The target is a DUF4248 domain-containing protein from Porphyromonas.

Target sequence: MSELQFFKMVSPKGVRDTGVIPDKLPPLPEVLARNQGVKSTACLYFPDISPKSASRALRREIAGYPKLRTALEEVNWHPRKRSFTTLQLQLIVHYMGQPL

Starting nanobody, numbered sequentially along the chain: QVQLQESGGGVVGPGGSLRLACAFSGRTSRVRVVAWFRQTPGEERDFVAAIDLYFGDRSYGDFVEGRFTITRDNAKNTVNLQMNFLKPEDTADYYCAAKRFWSRNSEFAYWGQGTQVTVSS

The two are predicted to dock like this:
């Protein structure tokens, strides 16, 4: 587990990225645009557990992914917020992939 | 669900090579990171290698020392581990594992049944 995270943190590939906000982001998928709450978003990423547990799981995933956490902080999201702006959700999709 | 199936294990002499494959099926969109672990009886699992299927980053355990290469077969839902210059200490059961998210806080949720690699003179 931790070795992959360590490699990503010190990898030359990771160092070559000069910023955490991409120049362009794709349009927000419709399934996420319907309700931009953290809990609603989390339920799409973690559909098999309760909404409260899903919200905690999503926050844990953000906290454990330094590039995503830094990107969200730069665009004014923090863990106590209960919703995402469209840009914040686009960053989540960029780093975490589609919720499916 | 995601199912993982290892193949390619066997018996080989010191200095030999083997190529392990991990085929994954089911909800393959849920497969983000694929890793190999190994285990000898009575010991904890050791990390061997991992690949992030989304961004392509790779990682190896220190004992690999450049001898193994993890790759993805884009035409198939398969991740391969090329193992060269094998040593008797590489003898172990090799397990494929997968997880949905990159985060260091996520756990490997999906595991194969393992494939035995034996390096003997």
């Amino acid at each position: 587990m931790s070795e992959l995270q360590f490699f990503k943190m010190v990898s030359p590939k990771g160092v070559r990225d000069t910023g955490v906000i991409p120049d362009k982001l794709p349009p927000l998928p419709e399934v996420l645009a319907r309700n931009q709450g953290v809990k609603s978003t989390a339920c799409l990423y973690f559909p098999d557990i309760s909404p409260k547990s899903a919200s905690r799981a999503l926050r844990r995933e953000i906290a454990g992914y330094p590039k995503l956490r830094t990107a969200l902080e730069e665009v004014n999201w923090h863990p106590r917020k209960r919703s995402f702006t469209t840009l914040q959700l686009q960053l989540i999709v960029h780093y975490m992939g589609q919720p499916l | 669900q995601v199912q993982l199936q290892e193949s390619g294990g066997g018996v080989v002499g010191p200095g030999g090579s083997l190529r392990l494959a991990c085929a994954f099926s089911g909800r393959t969109s849920r497969v983000r990171v694929v890793a190999w672990f190994r285990q000898t009886p009575g010991e904890e699992r050791d990390f061997v290698a991992a690949i992030d299927l989304y961004f392509g980053d790779r990682s190896y355990g220190d004992f690999v020392e450049g001898r193994f290469t993890i790759t993805r077969d884009n035409a198939k839902n398969t991740v391969n581990l090329q193992m060269n210059f094998l040593k008797p200490e590489d003898t172990a059961d090799y397990y494929c594992a997968a997880k949905r998210f990159w985060s260091r806080n996520s756990e490997f949720a999906y595991w194969g049944q393992g494939t035995q690699v034996t390096v003997s003179s």

All structures here are generated by a model, and their binding effects are predictions rather than measurements.

## Candidate 1

R32H+Y54K+R100Y+S106N is predicted to be deleterious. In the starting nanobody, R32 (CDR1), Y54 (CDR2) and R100 (CDR3) hydrogen-bond to the target backbone, at Y95, H94 and Y45/P99 respectively, while S106 only grazes target E61. The variant cannot be placed reliably, and no single mutation can be blamed.

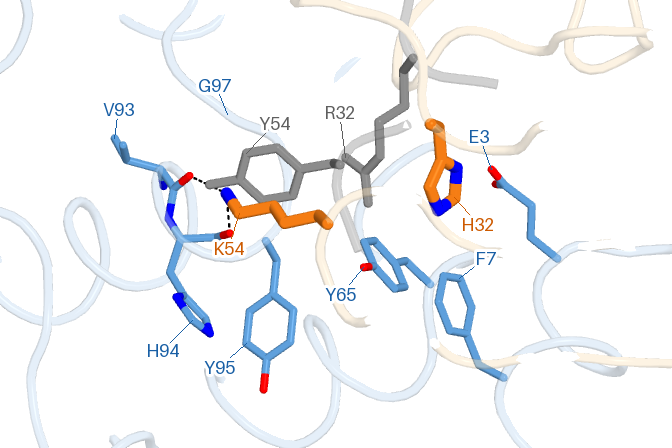
Y54K and R32H near target H94, Y95 and G97, with old side chains gray, new ones orange and target residues blue. Here and below, any dashes link polar atoms that lie close in one sampled model; the text counts only contacts that most of the models share.

## Candidate 2

With A50E in CDR2, computed binding goes up. Neither alanine nor glutamate keeps steady contact with the target. The nanobody shifts its pose, but the contacts do not explain the gain. This becomes the best design so far.

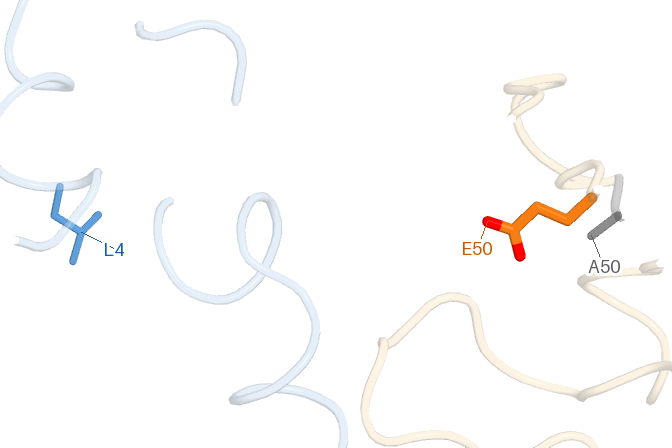
A50E with target L4.

## Candidate 3

S103A is predicted to bind far more weakly. This CDR3 serine nestles against target E61 and G64, hydrogen-bonding to their backbone. Alanine lacks the hydroxyl, and no reliable pose remains, which suggests that this small polar group anchors the loop.

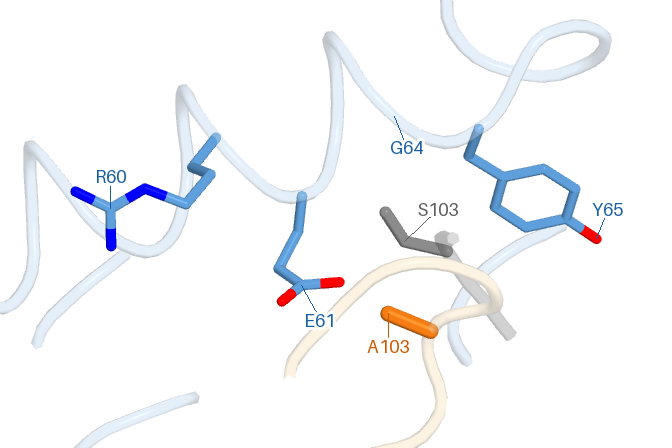
S103A beside target R60, E61, G64 and Y65.

## Candidate 4

S106G sends computed binding sharply down. The CDR3 serine only brushes target E61, so lost contact hardly explains why the pose becomes uncertain. Glycine's extra backbone freedom may unsettle the loop.

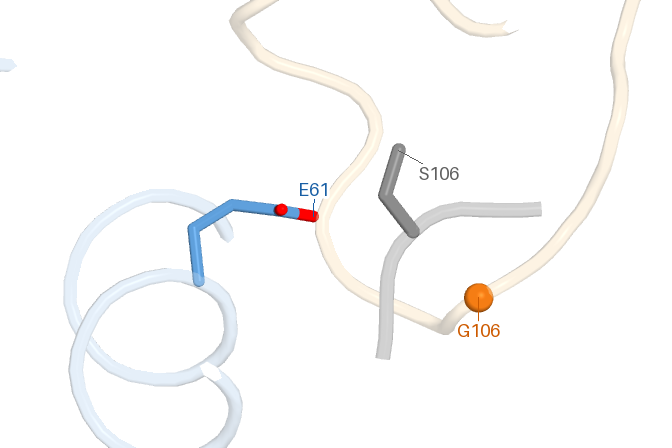
S106G near target E61, with the variant laid onto the earlier pose.

## Candidate 5

W102A in CDR3 is predicted to be strongly beneficial. Alanine rests against target Y65, as tryptophan did, while nanobody Y54 loses its hydrogen bond to the backbone of target H94. The large ring is evidently dispensable, and removing it may let the loop settle more comfortably. The best design so far now carries A50E+W102A.

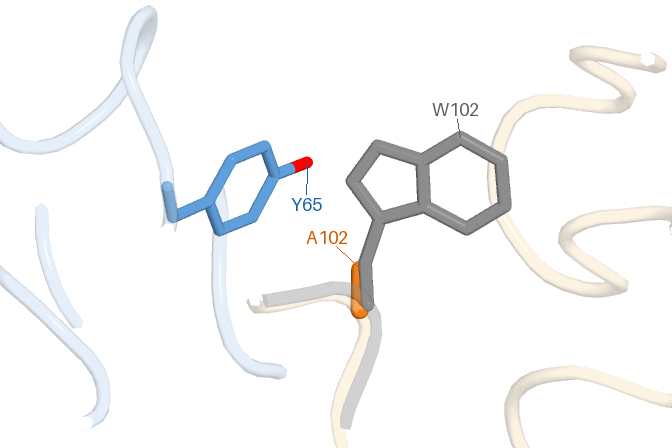
W102A against target Y65.

## Candidate 6

R30E+E50A+A102W+N105D is predicted to be strongly deleterious. It undoes both earlier gains and adds acidic groups at two other sites. R30 in CDR1 was skimming target P47 and D48, and N105 in CDR3 was hydrogen-bonding to target R60. With no dependable pose, the reversals cannot be separated from the new charges.

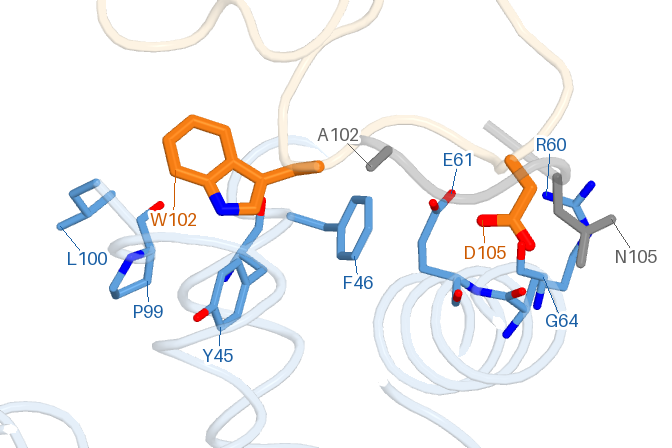
A102W and N105D near target F46, R60, E61 and G64, laid onto the earlier pose.

## Candidate 7

N105F leaves computed binding about the same. Phenylalanine gives up asparagine's side-chain hydrogen bond to the backbone of target R60 but keeps the one made by its own backbone. It lies along target R60, A63 and G64, and nanobody R104 also gains packing against G64. Nonpolar contact seems to offset the lost bond, and the mutation is not kept.

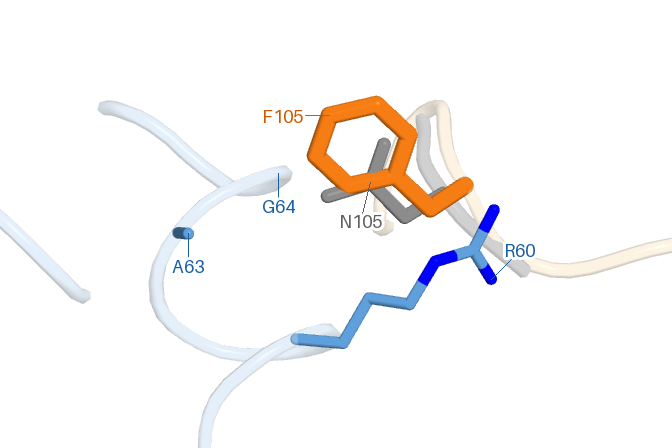
N105F along target R60, A63 and G64.

## Candidate 8

For Y54L+F55P+R100K+F101Y, predicted binding is much weaker. Y54 was making little contact, but F55 lay against target H94 and Y95, R100 bonded to the target backbone, and F101 sat among target Y45, F46, E61 and M96. Proline removes a ring and constrains CDR2, while tyrosine brings a hydroxyl into a largely nonpolar site. Either could contribute, but the pose is too uncertain to tell.

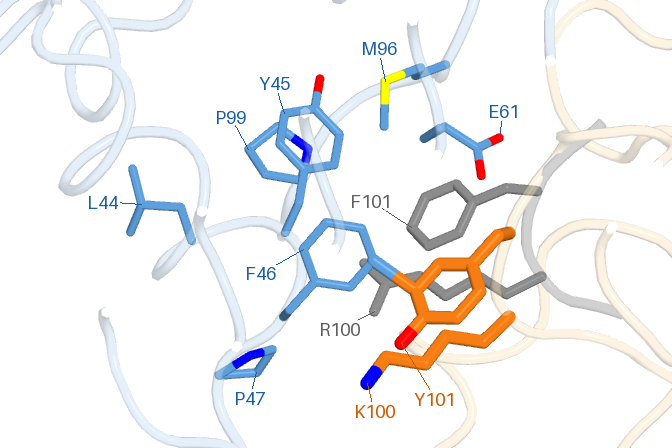
F101Y and R100K near target Y45, F46, E61, M96 and P99.

## Candidate 9

R58F in CDR2 is predicted to be neutral. Neither side chain holds a steady contact with the target in this pose, which probably explains why trading a charge for a ring matters so little. The best design so far is unchanged.

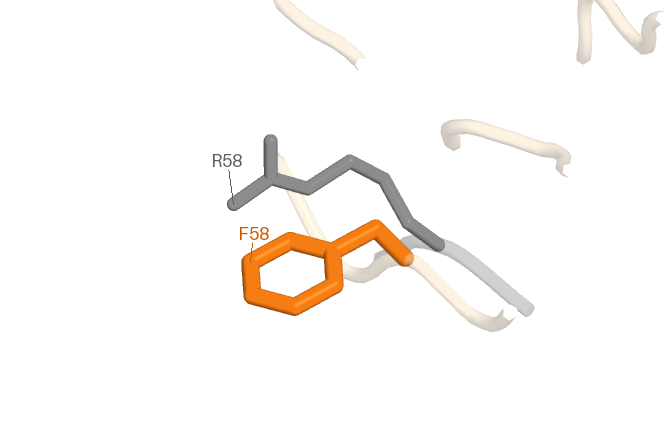
R58F, with no target residue close enough to be drawn.

## Candidate 10

Computed binding goes down with R100Y. Arginine's long side chain donates hydrogen bonds to the backbone of target Y45 and P99, whereas tyrosine finds no lasting contact. The stiffer aromatic residue probably cannot present a donor in the same place.

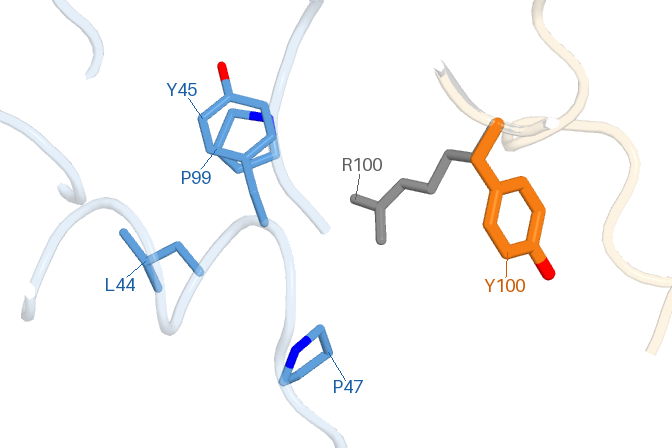
R100Y near target L44, Y45, P47 and P99.

## Candidate 11

D57P+S103T+R104D+S106D is predicted to bind far more weakly, and no trustworthy pose emerges. D57 and S106 had only glancing contacts, while S103 and the backbone of R104 both bonded to target G64. Threonine retains a hydroxyl but adds a branch, and the new aspartates bring negative charge toward target E61. Crowding and repulsion are both plausible, though neither is tested alone.

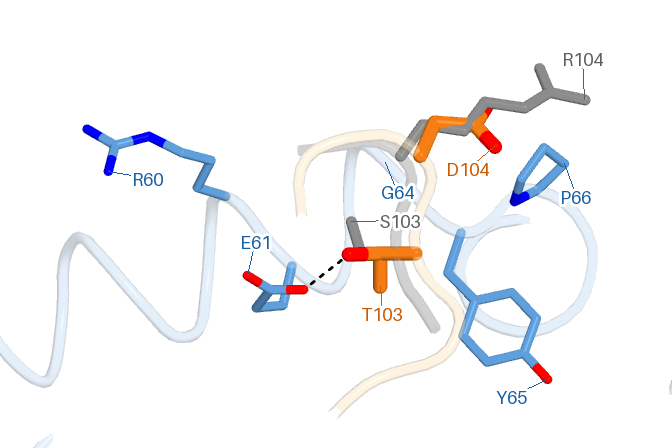
S103T and R104D near target E61, G64, Y65 and P66.

## Candidate 12

E50A+Y54R+R58F+N105F is predicted to be beneficial. The pose shifts, and CDR2 engages the target's N-terminal stretch. A50 packs against target F7 and M9, and F58 lies on target V10, with a hydrogen bond between their backbones. Nanobody D57 and framework F47 gain contacts along the same stretch. Elsewhere, R54 bonds to the backbone of target H94, and F105 covers target R60, A63 and G64.

R58F and N105F were each neutral alone, and glutamate at 50 was earlier an improvement, so a residue's value appears to depend on its neighbors and the pose. No one mutation can take the credit. All four are carried forward, alongside W102A.

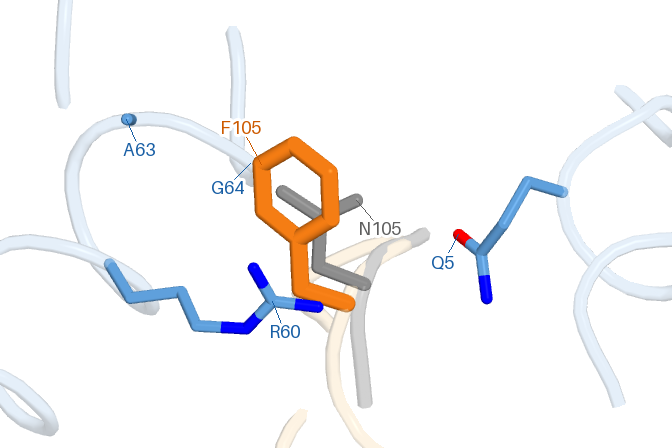
N105F near target Q5, R60, A63 and G64, with the old binder laid onto the new pose.

## Candidate 13

D57E makes no real difference to computed binding. Both acidic residues form a salt bridge with target K67 and lean on target M9 and V10. This CDR2 site seems to tolerate the extra length, and D57 stays.

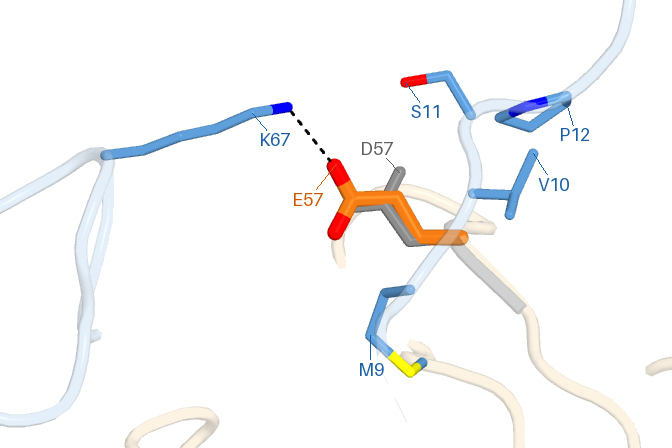
D57E among target M9, V10 and K67.

## Candidate 14

The reversal F105N is predicted to be neutral. Asparagine regains a hydrogen bond to the backbone of target R60 but gives up the ring's packing on A63 and G64. The trade again looks even, so F105 is unlikely to account for candidate 12's gain by itself. Phenylalanine is retained.

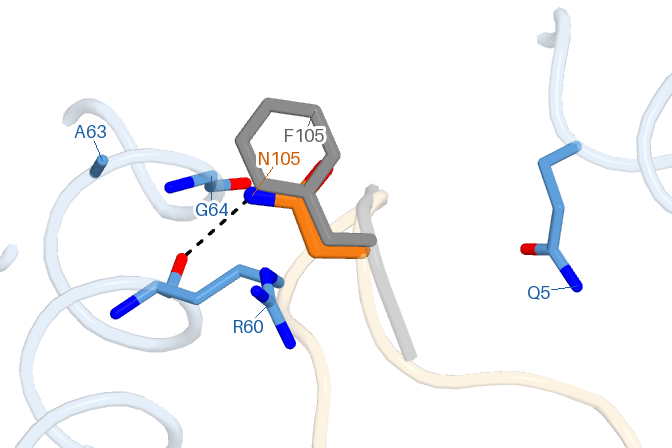
F105N beside target R60, A63 and G64.

## Candidate 15

R32K is predicted to bind more weakly. The CDR1 arginine hydrogen-bonds to target Y65 and the backbone of Y95, whereas lysine merely brushes Y95, M96 and G97. Nanobody F55 trades target H94 for K67, and nanobody R100 gains a bond to the backbone of target Q98. Since the charge is preserved, arginine's reach and broad hydrogen-bonding group are probably what matter.

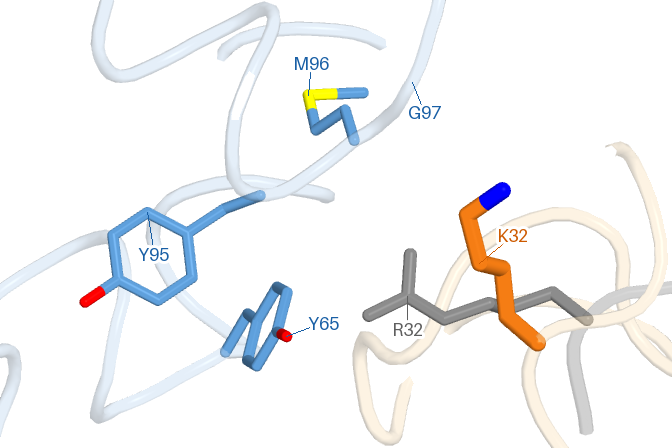
R32K near target Y65, Y95, M96 and G97.

## Candidate 16

With F55I+R100E+S103Y+S106D, computed binding goes down steeply. The set removes the ring lying on target H94 and Y95, replaces the donor to target Y45 with an acid, and adds another acid near target E61. It also puts a bulky tyrosine where serine fitted against target E61 and G64. The model finds no convincing pose, so the causes remain entangled.

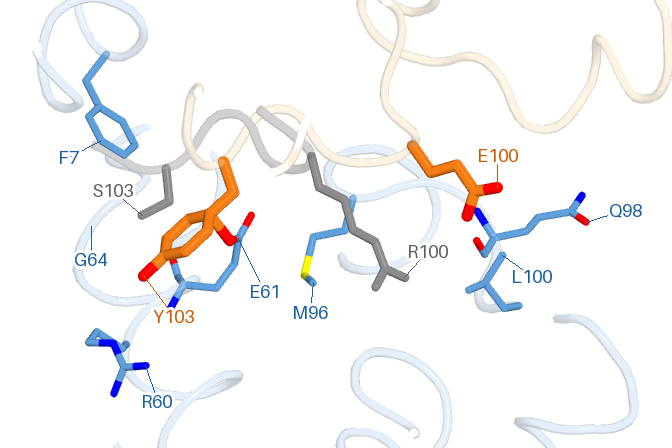
S103Y and R100E near target E61, G64, M96 and Q98.

## Candidate 17

F58Y+R104V+F105N+F108W is predicted to be neutral and is not adopted. V104 keeps the backbone hydrogen bond to target G64, suggesting that arginine is not essential there, and N105 bonds to target R60. As the pose shifts, Y58 loses the backbone bond to target V10, and W108 in CDR3 leaves target L4 and F7. Nanobody V33 picks up F7 while nanobody F47 and S59 let it go. The contacts do not fully explain why these losses cost so little.

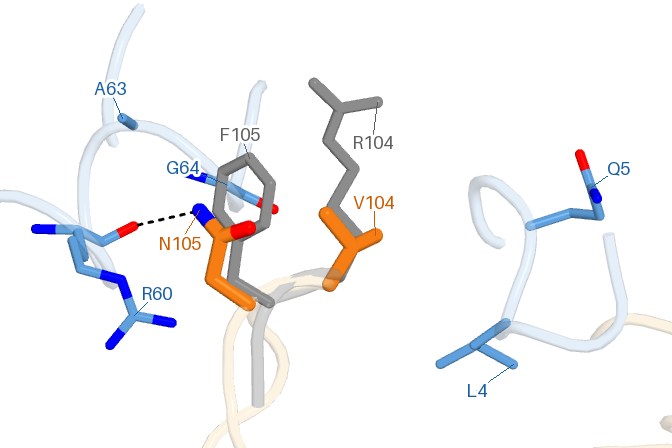
F105N and R104V near target R60, A63 and G64.

## Candidate 18

R54N+F55L+R104K+F108L is predicted to be deleterious. K104 preserves the backbone bond to target G64, but the shorter N54 no longer bonds to target H94. L55 loses the packing on target H94 and Y95, and L108 moves from target L4 and F7 to E3. Nanobody S59 also slips off F7. The smaller side chains probably cover these surfaces less well, though their separate effects are unknown.

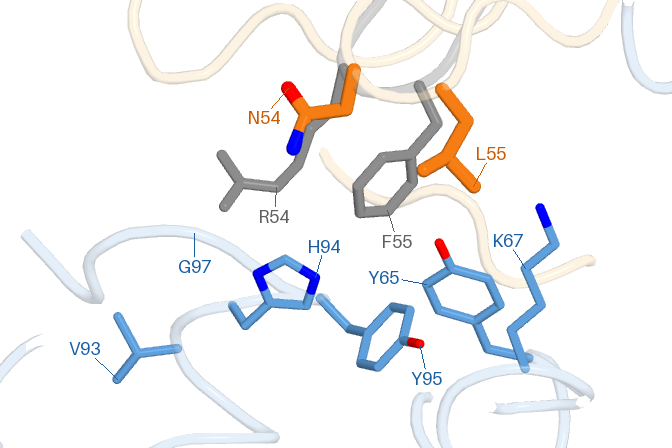
F55L and R54N near target Y65, K67, H94 and Y95.

## What this target wants

Candidate 12 is the best design overall. It differs from the start by Y54R+R58F+W102A+N105F and is predicted to bind far more tightly, with a confidently modelled interface.

Final sequence: QVQLQESGGGVVGPGGSLRLACAFSGRTSRVRVVAWFRQTPGEERDFVAAIDLRFGDFSYGDFVEGRFTITRDNAKNTVNLQMNFLKPEDTADYYCAAKRFASRFSEFAYWGQGTQVTVSS

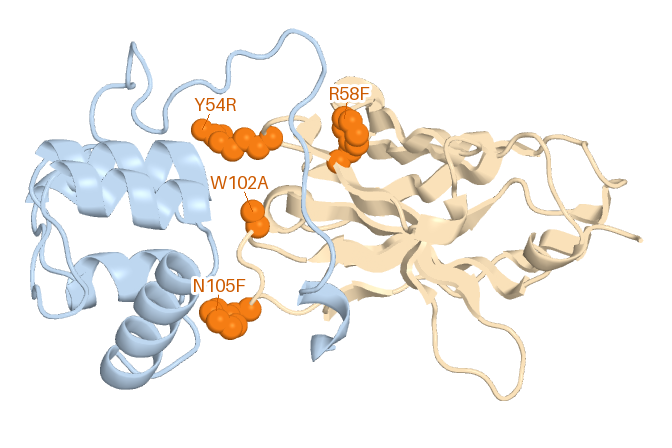
The final complex, with the target pale blue, the nanobody pale orange and side chains that differ from the start as orange spheres.

The predictions favor hydrogen-bond donors that reach the target's backbone. On the nanobody, these are R32 for target Y95, R100 for target Y45, and the small S103 for target E61 and G64. Single mutations support each of them. R54 plays a similar role at target H94, but is only tested in combinations.

At nanobody position 102, facing target Y65, alanine is strongly favored over tryptophan. Aromatic residues supply much of the modelled packing: F101 among target Y45, F46 and M96, F55 on target H94 and Y95, and F37, F47, F58 and F108 along the target's N-terminal stretch. Their individual importance is less certain.

There is more freedom at nanobody position 57, where either acid pairs with target K67, and at 105, where asparagine and phenylalanine serve about equally. Position 104 appears to work mainly through its backbone, and the preference at 50 seems to depend on context. The predictions argue against lysine at 32, tyrosine at 100, alanine at 103 and glycine at 106, even though serine 106 hardly meets the target.